Q: The starting design is a nanobody against the curli assembly protein CsgC from Aureimonas.

Target: MRFAAASCLVGALLMGGPVHAQDAPMAIASIVVEPGAGTVRLTGRALGLSNGHVEARMMIEKSGPSGRTSTTQGGEFELSVGQDAVVATVGLSLSPGDKLDVDLVLTNGEREISRSRLNVGS

Starting binder: DVQLQASGGGSVQAGGSLRLSCVASQNIFNFFSLGWYRQVPGSQRERVALINIGTPSYAGSVEGRFTISRDNAKNSIYLQMNNLKPEDSAVYYCRAFGDRKYWGQGTQVTVSS

Predicted starting complex, target first:
Amino acid sequence: MRFAAASCLVGALLMGGPVHAQDAPMAIASIVVEPGAGTVRLTGRALGLSNGHVEARMMIEKSGPSGRTSTTQGGEFELSVGQDAVVATVGLSLSPGDKLDVDLVLTNGEREISRSRLNVGS
Amino acid sequence: DVQLQASGGGSVQAGGSLRLSCVASQNIFNFFSLGWYRQVPGSQRERVALINIGTPSYAGSVEGRFTISRDNAKNSIYLQMNNLKPEDSAVYYCRAFGDRKYWGQGTQVTVSS
Repeated sequence: MRFAAASCLVGALLMGGPVHAQDAPMAIASIVVEPGAGTVRLTGRALGLSNGHVEARMMIEKSGPSGRTSTTQGGEFELSVGQDAVVATVGLSLSPGDKLDVDLVLTNGEREISRSRLNVGS
Repeated sequence: DVQLQASGGGSVQAGGSLRLSCVASQNIFNFFSLGWYRQVPGSQRERVALINIGTPSYAGSVEGRFTISRDNAKNSIYLQMNNLKPEDSAVYYCRAFGDRKYWGQGTQVTVSS
């Protein structure tokens, strides 16, 4: 009982740690996957949490029976608070046995702001 | 690799207008951000305008006076610069961002009082 209460206090400080300015990224990266007939559409998105300049890079590697593809898309964006912007979009063929690795990185200058990764086997 | 060729700089009086052009060496689709930066000697390059798959954006100092546009058929972007001020004098560079950052050579803009 007392240890559980003490763990809750320590856990709250450690587990629920400060989510103030240092823990709040300028933007949040996400990857949306939309399947089609033998295809997939990948959309990179950035949700702005503060106003500012964001560089986005979505790196895509596909390998398997249908062949090997490596591609990178990127851009520079001025994000506003609450803006959910499309920062990359790619359509690919995807067959059974293909592996897909997607990495979306958001940066400001040299500083990484946010990253989202996706691994798909089929 | 992408090569960028900027042109259209020159000398004008304050209040005048210029139009810059930048041609890319290969097809740049909606997946590259394109833009204009400028540099005054002794300073870092500063962002002027960006165009990407979203809405164009501008530095506060040029908003309302400059307009960036794109012609995908010609692999080109443009910067229409109106109501020019002496502080707009700089070397203007076009830039593309995709798999990496690409810069064109600069074009000089000089605005006299």

How does it sit?

A: It lies across target strands carrying E55, R57 and the stretch from Q73 to E78. Binder S33, Y37 and N52 hydrogen-bond to target E76, while binder R47, R95 and K101 form salt bridges with target E78, with E55 and E76, and with E55, respectively. Numbering is sequential along each chain. All structures and effects on binding here come from a prediction model, with none measured in a laboratory. Each trial modifies the best design so far, called the reference.

Q: Trial 1 makes F32I in CDR1 and D99Y in CDR3. F32 grazes target G74, and the backbone of D99 hydrogen-bonds to target R57. What happens?

A: Predicted affinity decreases, and the pair is dropped. The model cannot place this variant reliably, so neither change can be singled out.

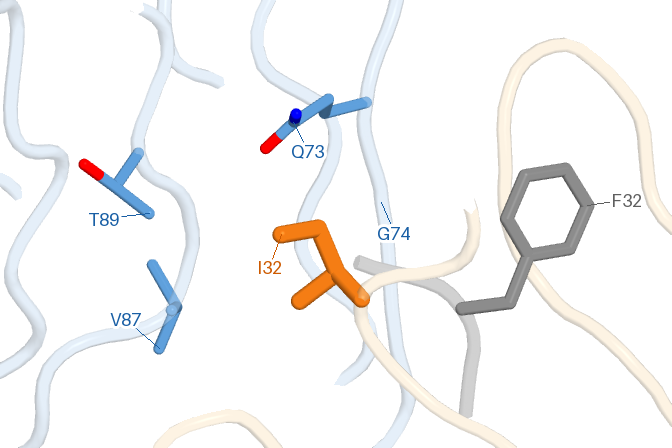
F32I near target Q73, G74, V87 and T89, with the old side chain gray, the new one orange and target residues blue. Dashes in these pictures mark polar contacts in a single prediction; only those that persist from model to model count as bonds in the text.

Q: Trial 2 combines S33R and F97V. S33 lies against target G75 and E76, bonding to the latter's backbone; F97 covers target E55 and G74 through E76.

A: They are predicted to destabilize the complex and are discarded. No dependable arrangement emerges. Arginine may be too long for serine's close fit, and valine may cover too little.

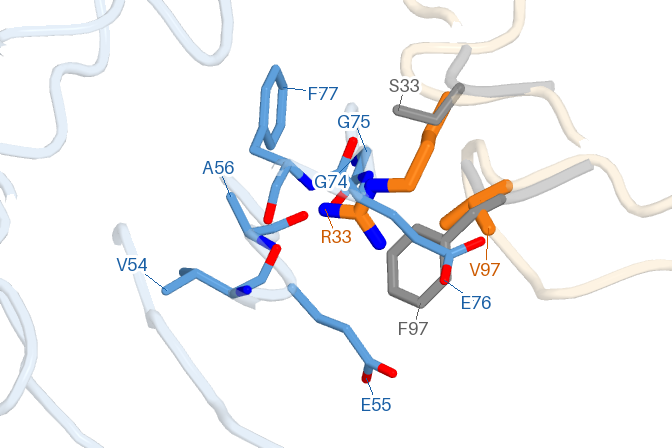
S33R and F97V, overlaid on the reference pose, near target E55 and G74 through F77.

Q: Trial 3 brings F31H, L50S, F97W and G98L. F31 touches target Q73 and T89, L50 meets target E76, F97 covers the patch just described, and G98 brushes target R57, Q73 and G74.

A: Predicted affinity falls, so the reference stays. The docking is uncertain, though adding bulk at neighboring CDR3 positions could crowd the strands.

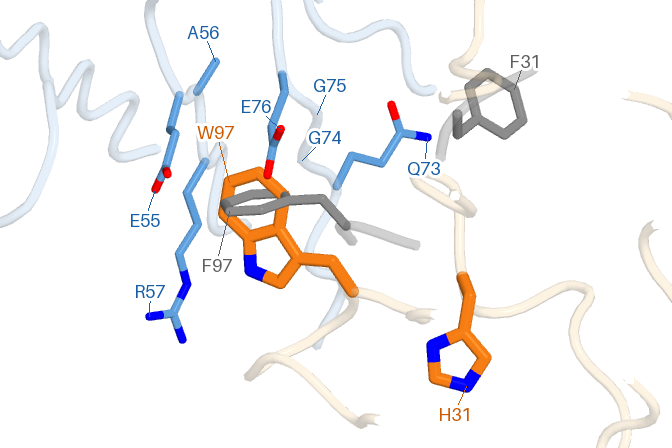
F97W and F31H near target E55, R57 and Q73 through E76.

Q: What about I53D with D99R in trial 4? I53, in CDR2, rests on target V86 and V87, and D99 has its backbone bond to target R57.

A: The pair is predicted to destabilize the complex and is set aside. Its placement is unreliable, but putting a charge against valines is plausibly costly.

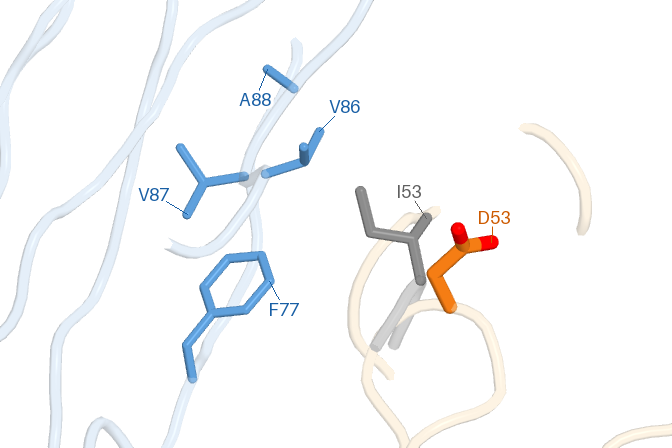
I53D, overlaid on the reference pose, near target F77, V86, V87 and A88.

Q: Trial 5 is G98E alone, at the glycine that skims target R57, Q73 and G74.

A: Predicted affinity decreases, and glycine stays. With no trustworthy structure, one can only suggest that the loop needs glycine's flexibility or small size.

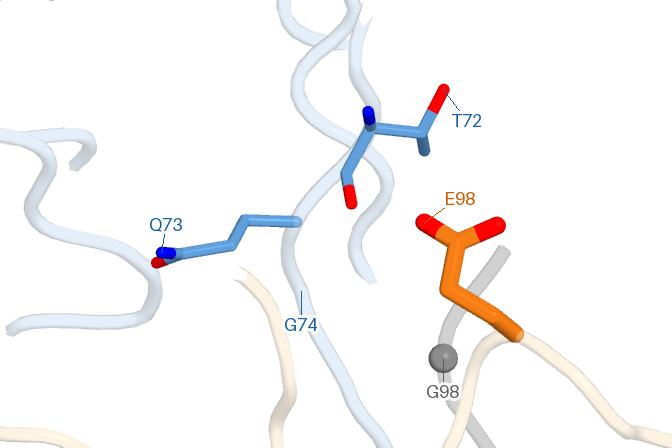
G98E near target T72, Q73 and G74.

Q: Trial 6 pairs L50F with D99R. L50, in CDR2, leans on target E76, and D99 bonds through its backbone to target R57.

A: This is predicted to stabilize the complex and becomes the reference. F50 spreads over target H53, E76, F77 and E78, and R99 hydrogen-bonds to target T72, although binder Y37 loses its bond to target E76. Wider coverage could help, as could removing a negative charge near an acidic surface.

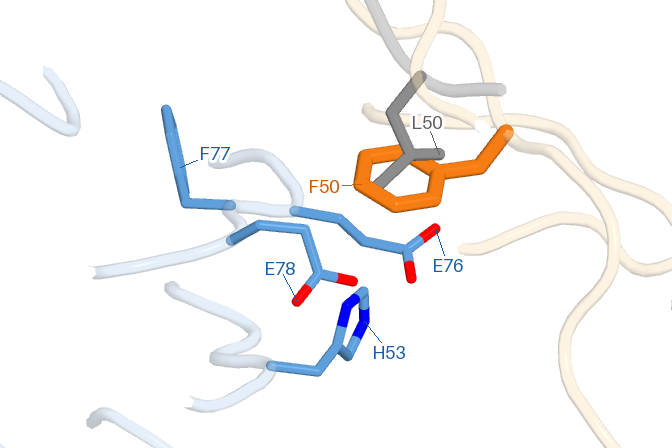
L50F near target H53, E76, F77 and E78.

Q: Trial 7 tries F32N and S33H. F32 now lies against target R57 and T72 through G74, and S33 hydrogen-bonds to target E76.

A: Predicted affinity decreases sharply, and both are rejected. The binder has no well-defined position. Asparagine gives up a nonpolar surface, and histidine may not fit where serine does.

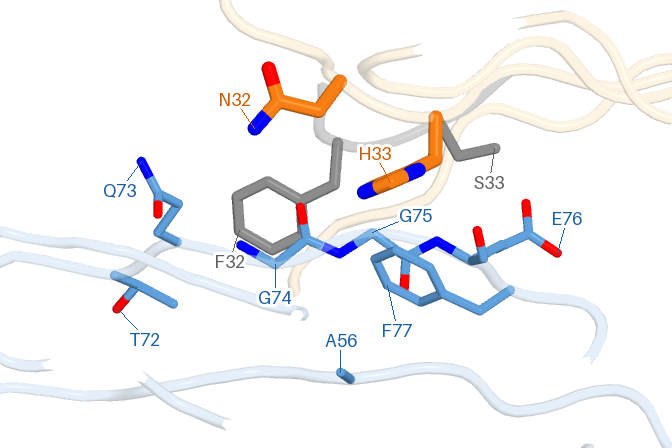
F32N and S33H, overlaid on the reference pose, near target A56 and T72 through F77.

Q: Trial 8 changes the same residues, with those same contacts, through F32I and S33G.

A: A large decrease in predicted affinity rules these out. I32 keeps phenylalanine's partners, but G33 makes no lasting contact. Binder R95 loses its salt bridge to target E76, R99 trades target T72 for E61, and K101 approaches the like-charged target R57. Losing serine's hydroxyl is a likely cause, though it is not isolated.

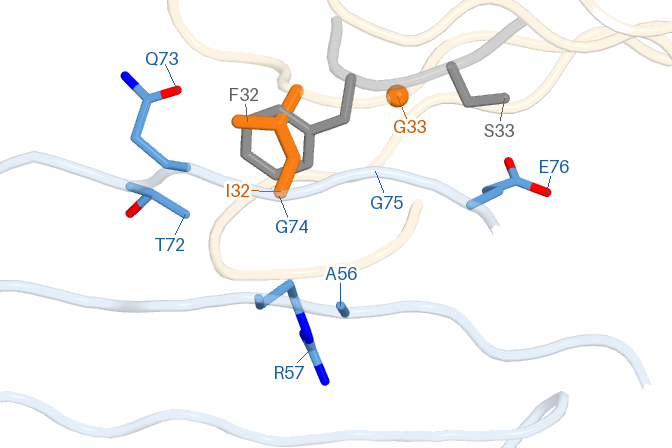
F32I and S33G near target R57 and T72 through E76.

Q: Trial 9 is F32L alone, replacing the ring that meets target R57 and T72 through G74.

A: Predicted affinity increases, and leucine is carried forward. It keeps target T72 through G74 and lets go of R57, while binder N52 gains contact with target G75. A smaller nonpolar side chain may let the binder settle more comfortably.

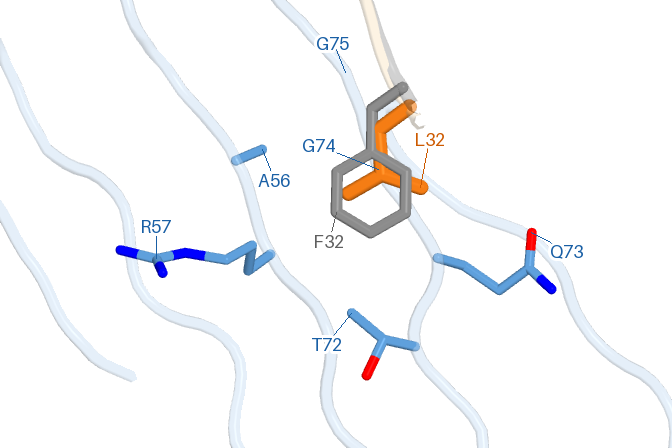
F32L near target R57 and T72 through G75.

Q: Trial 10 makes K101F in CDR3. The lysine forms salt bridges with target E55 and E110 and bonds to the backbone of target G109.

A: Predicted affinity is essentially unchanged, so the reference keeps lysine. F101 lies against the same glutamates, and binder W103 gains a hydrogen bond to target E110. These contacts may roughly offset the lost charge pairing.

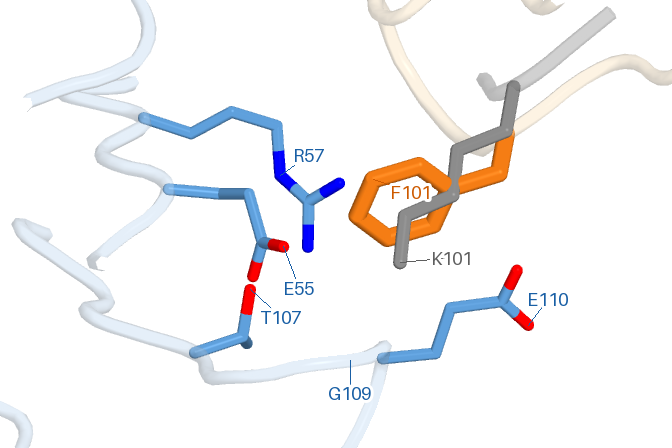
K101F near target E55, R57, T107, G109 and E110.

Q: And L32T in trial 11, where leucine touches target T72, Q73 and G74?

A: It is predicted to destabilize the complex, so leucine remains. Threonine reaches only target Q73 and G74. Being shorter, more polar and branched near the backbone, it probably fills the space less well.

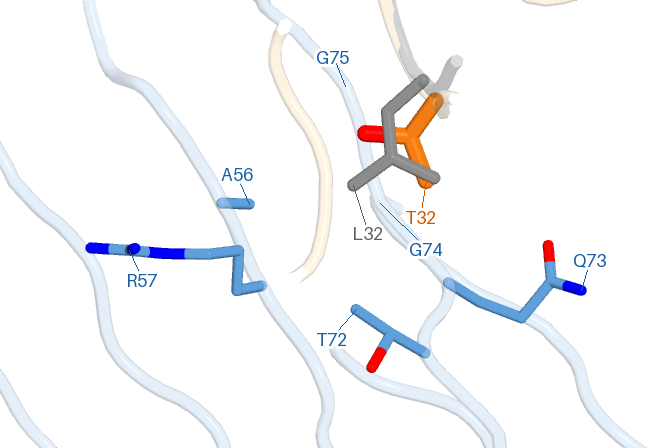
L32T near target R57 and T72 through G75.

Q: Trial 12 applies F50L and R99D. F50 spans target H53 and E76 through E78, while R99 only brushes target R57, S70 and T72.

A: Predicted affinity goes down, and the reference holds. L50 touches just target E76, D99 makes only glancing contact, and binder S33 shifts its bond to the backbone of target E76. This agrees with trial 6 but again leaves the two positions unseparated.

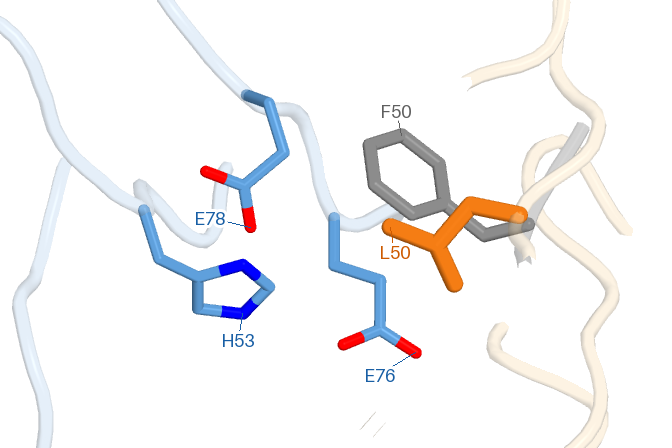
F50L, with the old binder overlaid on the new pose, near target H53, E76 and E78.

Q: Trial 13 makes F50L, I53L, F97L and R100G. F50 has the same broad footprint, and F97 covers target E55 through R57 and G75. Neither I53 nor R100 is in steady contact.

A: Together they are predicted to stabilize the complex, giving a new reference. L50 meets target E76, L53 meets target G75, L97 lies on target E55, R57 and E76, and G100 grazes target R57. Binder R99 now rests on target M59 and forms a salt bridge with E61, though binder K101 nears target R57. Glycine might let CDR3 rearrange, but no single change can take the credit. The ring at binder position 50 is evidently dispensable here.

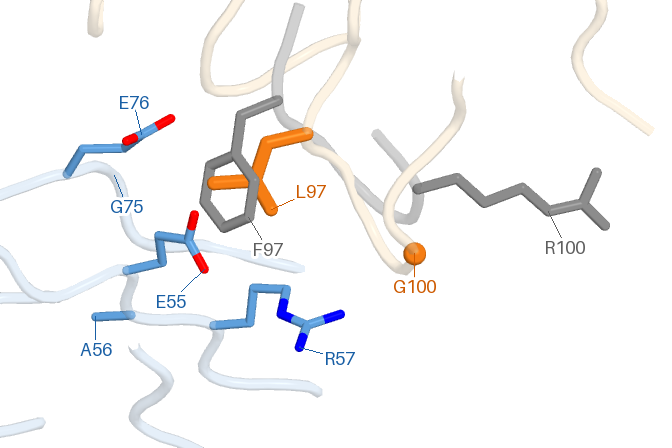
F97L and R100G near target E55, A56, R57, G75 and E76.

Q: Trial 14 combines L32T, L53T, R95E and L97H. L32 touches target Q73 and G74, L53 target G75, and L97 target E55, R57 and E76. R95 pairs with target E55 and E76.

A: Predicted affinity drops steeply, and none is kept. No reliable complex is modelled. Placing glutamate among target glutamates should be repulsive, and replacing the leucines removes nonpolar surface.

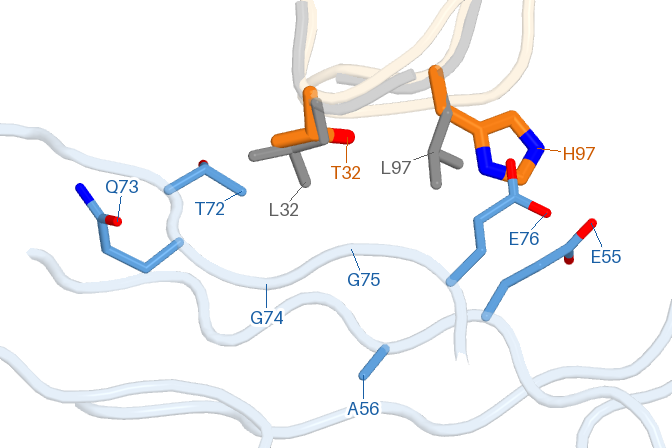
L97H and L32T, overlaid on the reference pose, near target E55 and T72 through E76.

Q: Trial 15 has N52K, L97A, R99G and K101N. N52 bonds to the backbone of target E76, and L97 sits as before. R99 engages target R57, M59 and E61; K101 pairs with target E55 and bonds to T107 and G109.

A: The set is predicted to destabilize the complex greatly and is discarded. The binder's location is unresolved. Much of CDR3's contact surface is trimmed at once, which could be explanation enough.

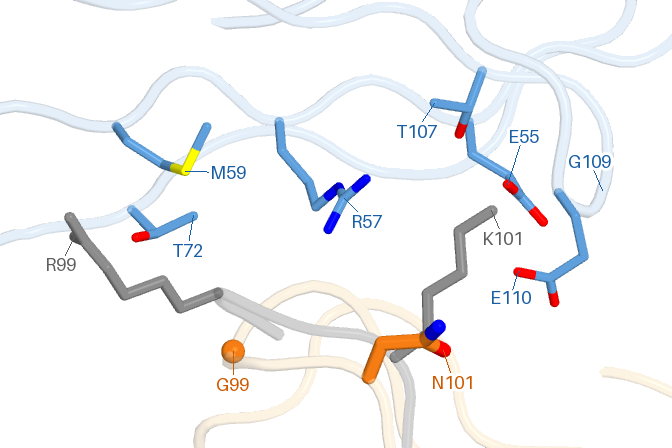
R99G and K101N, overlaid on the reference pose, near target E55, R57, M59, T107 and E110.

Q: In trial 16, L32F and R99D replace the leucine on target Q73 and G74 and the arginine reaching target R57, M59 and E61.

A: Predicted affinity decreases markedly, so the reference stands. The pose is too uncertain to read, but aspartate cannot pair with target E61, and trial 9 already favors leucine over phenylalanine at binder position 32.

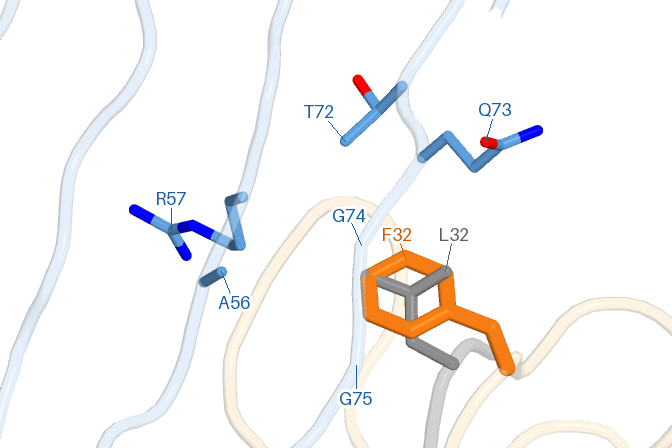
L32F near target R57 and T72 through G75.

Q: Trial 17 makes S33Y and R95L. S33 hydrogen-bonds to target E76, and R95 forms salt bridges with target E55 and E76.

A: These are predicted to destabilize the complex severely and are dropped. No convincing fit is found. Both remove polar partners of target E76, and tyrosine may also be too bulky.

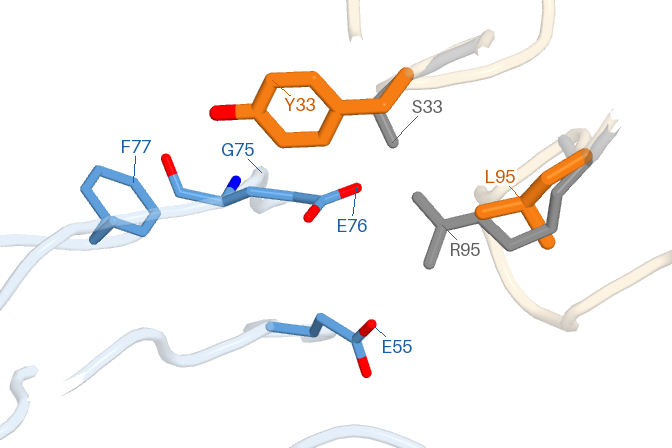
S33Y and R95L, overlaid on the reference pose, near target E55, G75, E76 and F77.

Q: Trial 18 joins F29S with K101F. F29, in CDR1, has no persistent contact. K101 pairs with target E55, bonds to T107 and G109, and sits near R57.

A: Predicted affinity increases, and both enter the reference. S29 also stays clear of the target, while F101 lies against target E55, R57 and E110. Binder R95 loses its bridge to target E55. Unlike in trial 10, the outgoing lysine is close to a positive charge, so replacing it may relieve repulsion. F29S could also contribute, in a way the contacts do not show.

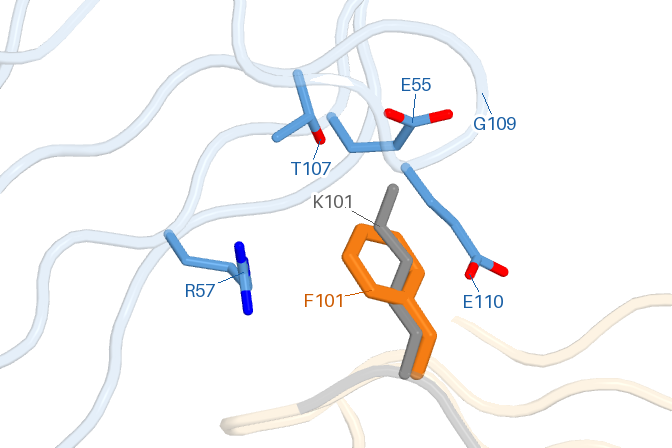
K101F near target E55, R57, T107, G109 and E110.

Q: Trial 19 is G98D with R99S. G98 skims target R57 and T72, and R99 engages target R57, M59 and E61.

A: There is a large decrease in predicted affinity, and neither is kept. Both new residues merely brush target R57. Binder R47 loses target H53 and binder W103 loses target E110, although binder Y37 regains E76. Serine is presumably too short to replace arginine, and aspartate may restrict the loop.

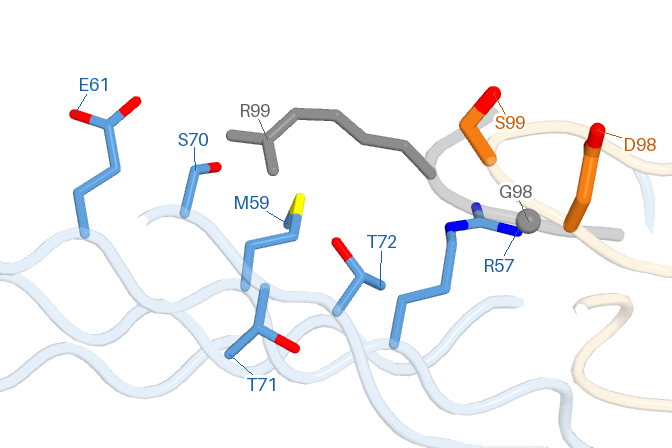
R99S and G98D near target R57, M59, E61 and S70 through T72.

Q: Which design is best overall?

A: The one from trial 18, carrying F29S, F32L, I53L, F97L, D99R, R100G and K101F. Its predicted affinity is far higher than the starting design's, and its interface is modelled with confidence.

Final binder: DVQLQASGGGSVQAGGSLRLSCVASQNISNFLSLGWYRQVPGSQRERVALINLGTPSYAGSVEGRFTISRDNAKNSIYLQMNNLKPEDSAVYYCRALGRGFYWGQGTQVTVSS

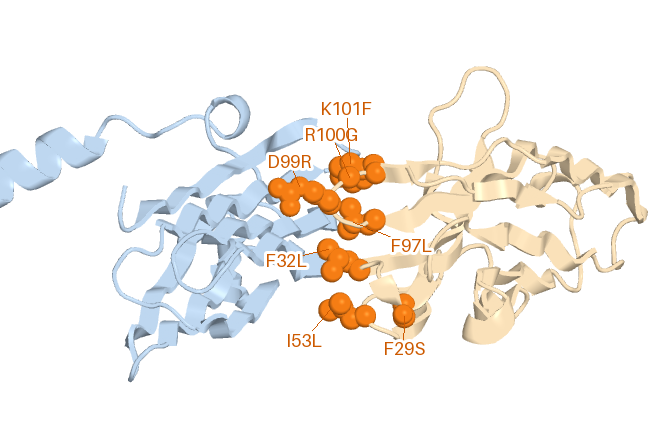
The whole final complex, with the target pale blue, the binder pale orange and side chains that differ from the start as orange spheres.

Q: What does this target want from a binder?

A: The predictions favor polar partners for its glutamates, surrounded by moderately sized nonpolar side chains. Target E76 is central, held by the binder's small S33 hydroxyl, a hydrogen bond from N52 and the charge of R95, with L50 alongside. Binder R47 serves target H53 and E78, the long, positive R99 reaches target M59 and E61, and binder W103 bonds to target E110.

Leucine is favored at binder position 32, against target Q73 and G74, and this is the only predicted gain isolated to one change. Binder L97 and F101 cover target E55 and R57, though their support comes from combined changes.

The predictions argue against replacing binder G98 or S33, removing the positive charge at 95 or 99, and putting threonine at 32. They also suggest keeping lysine away from target R57. Apart from G98E and L32T, these cautions rest on changes made together, so they are less certain.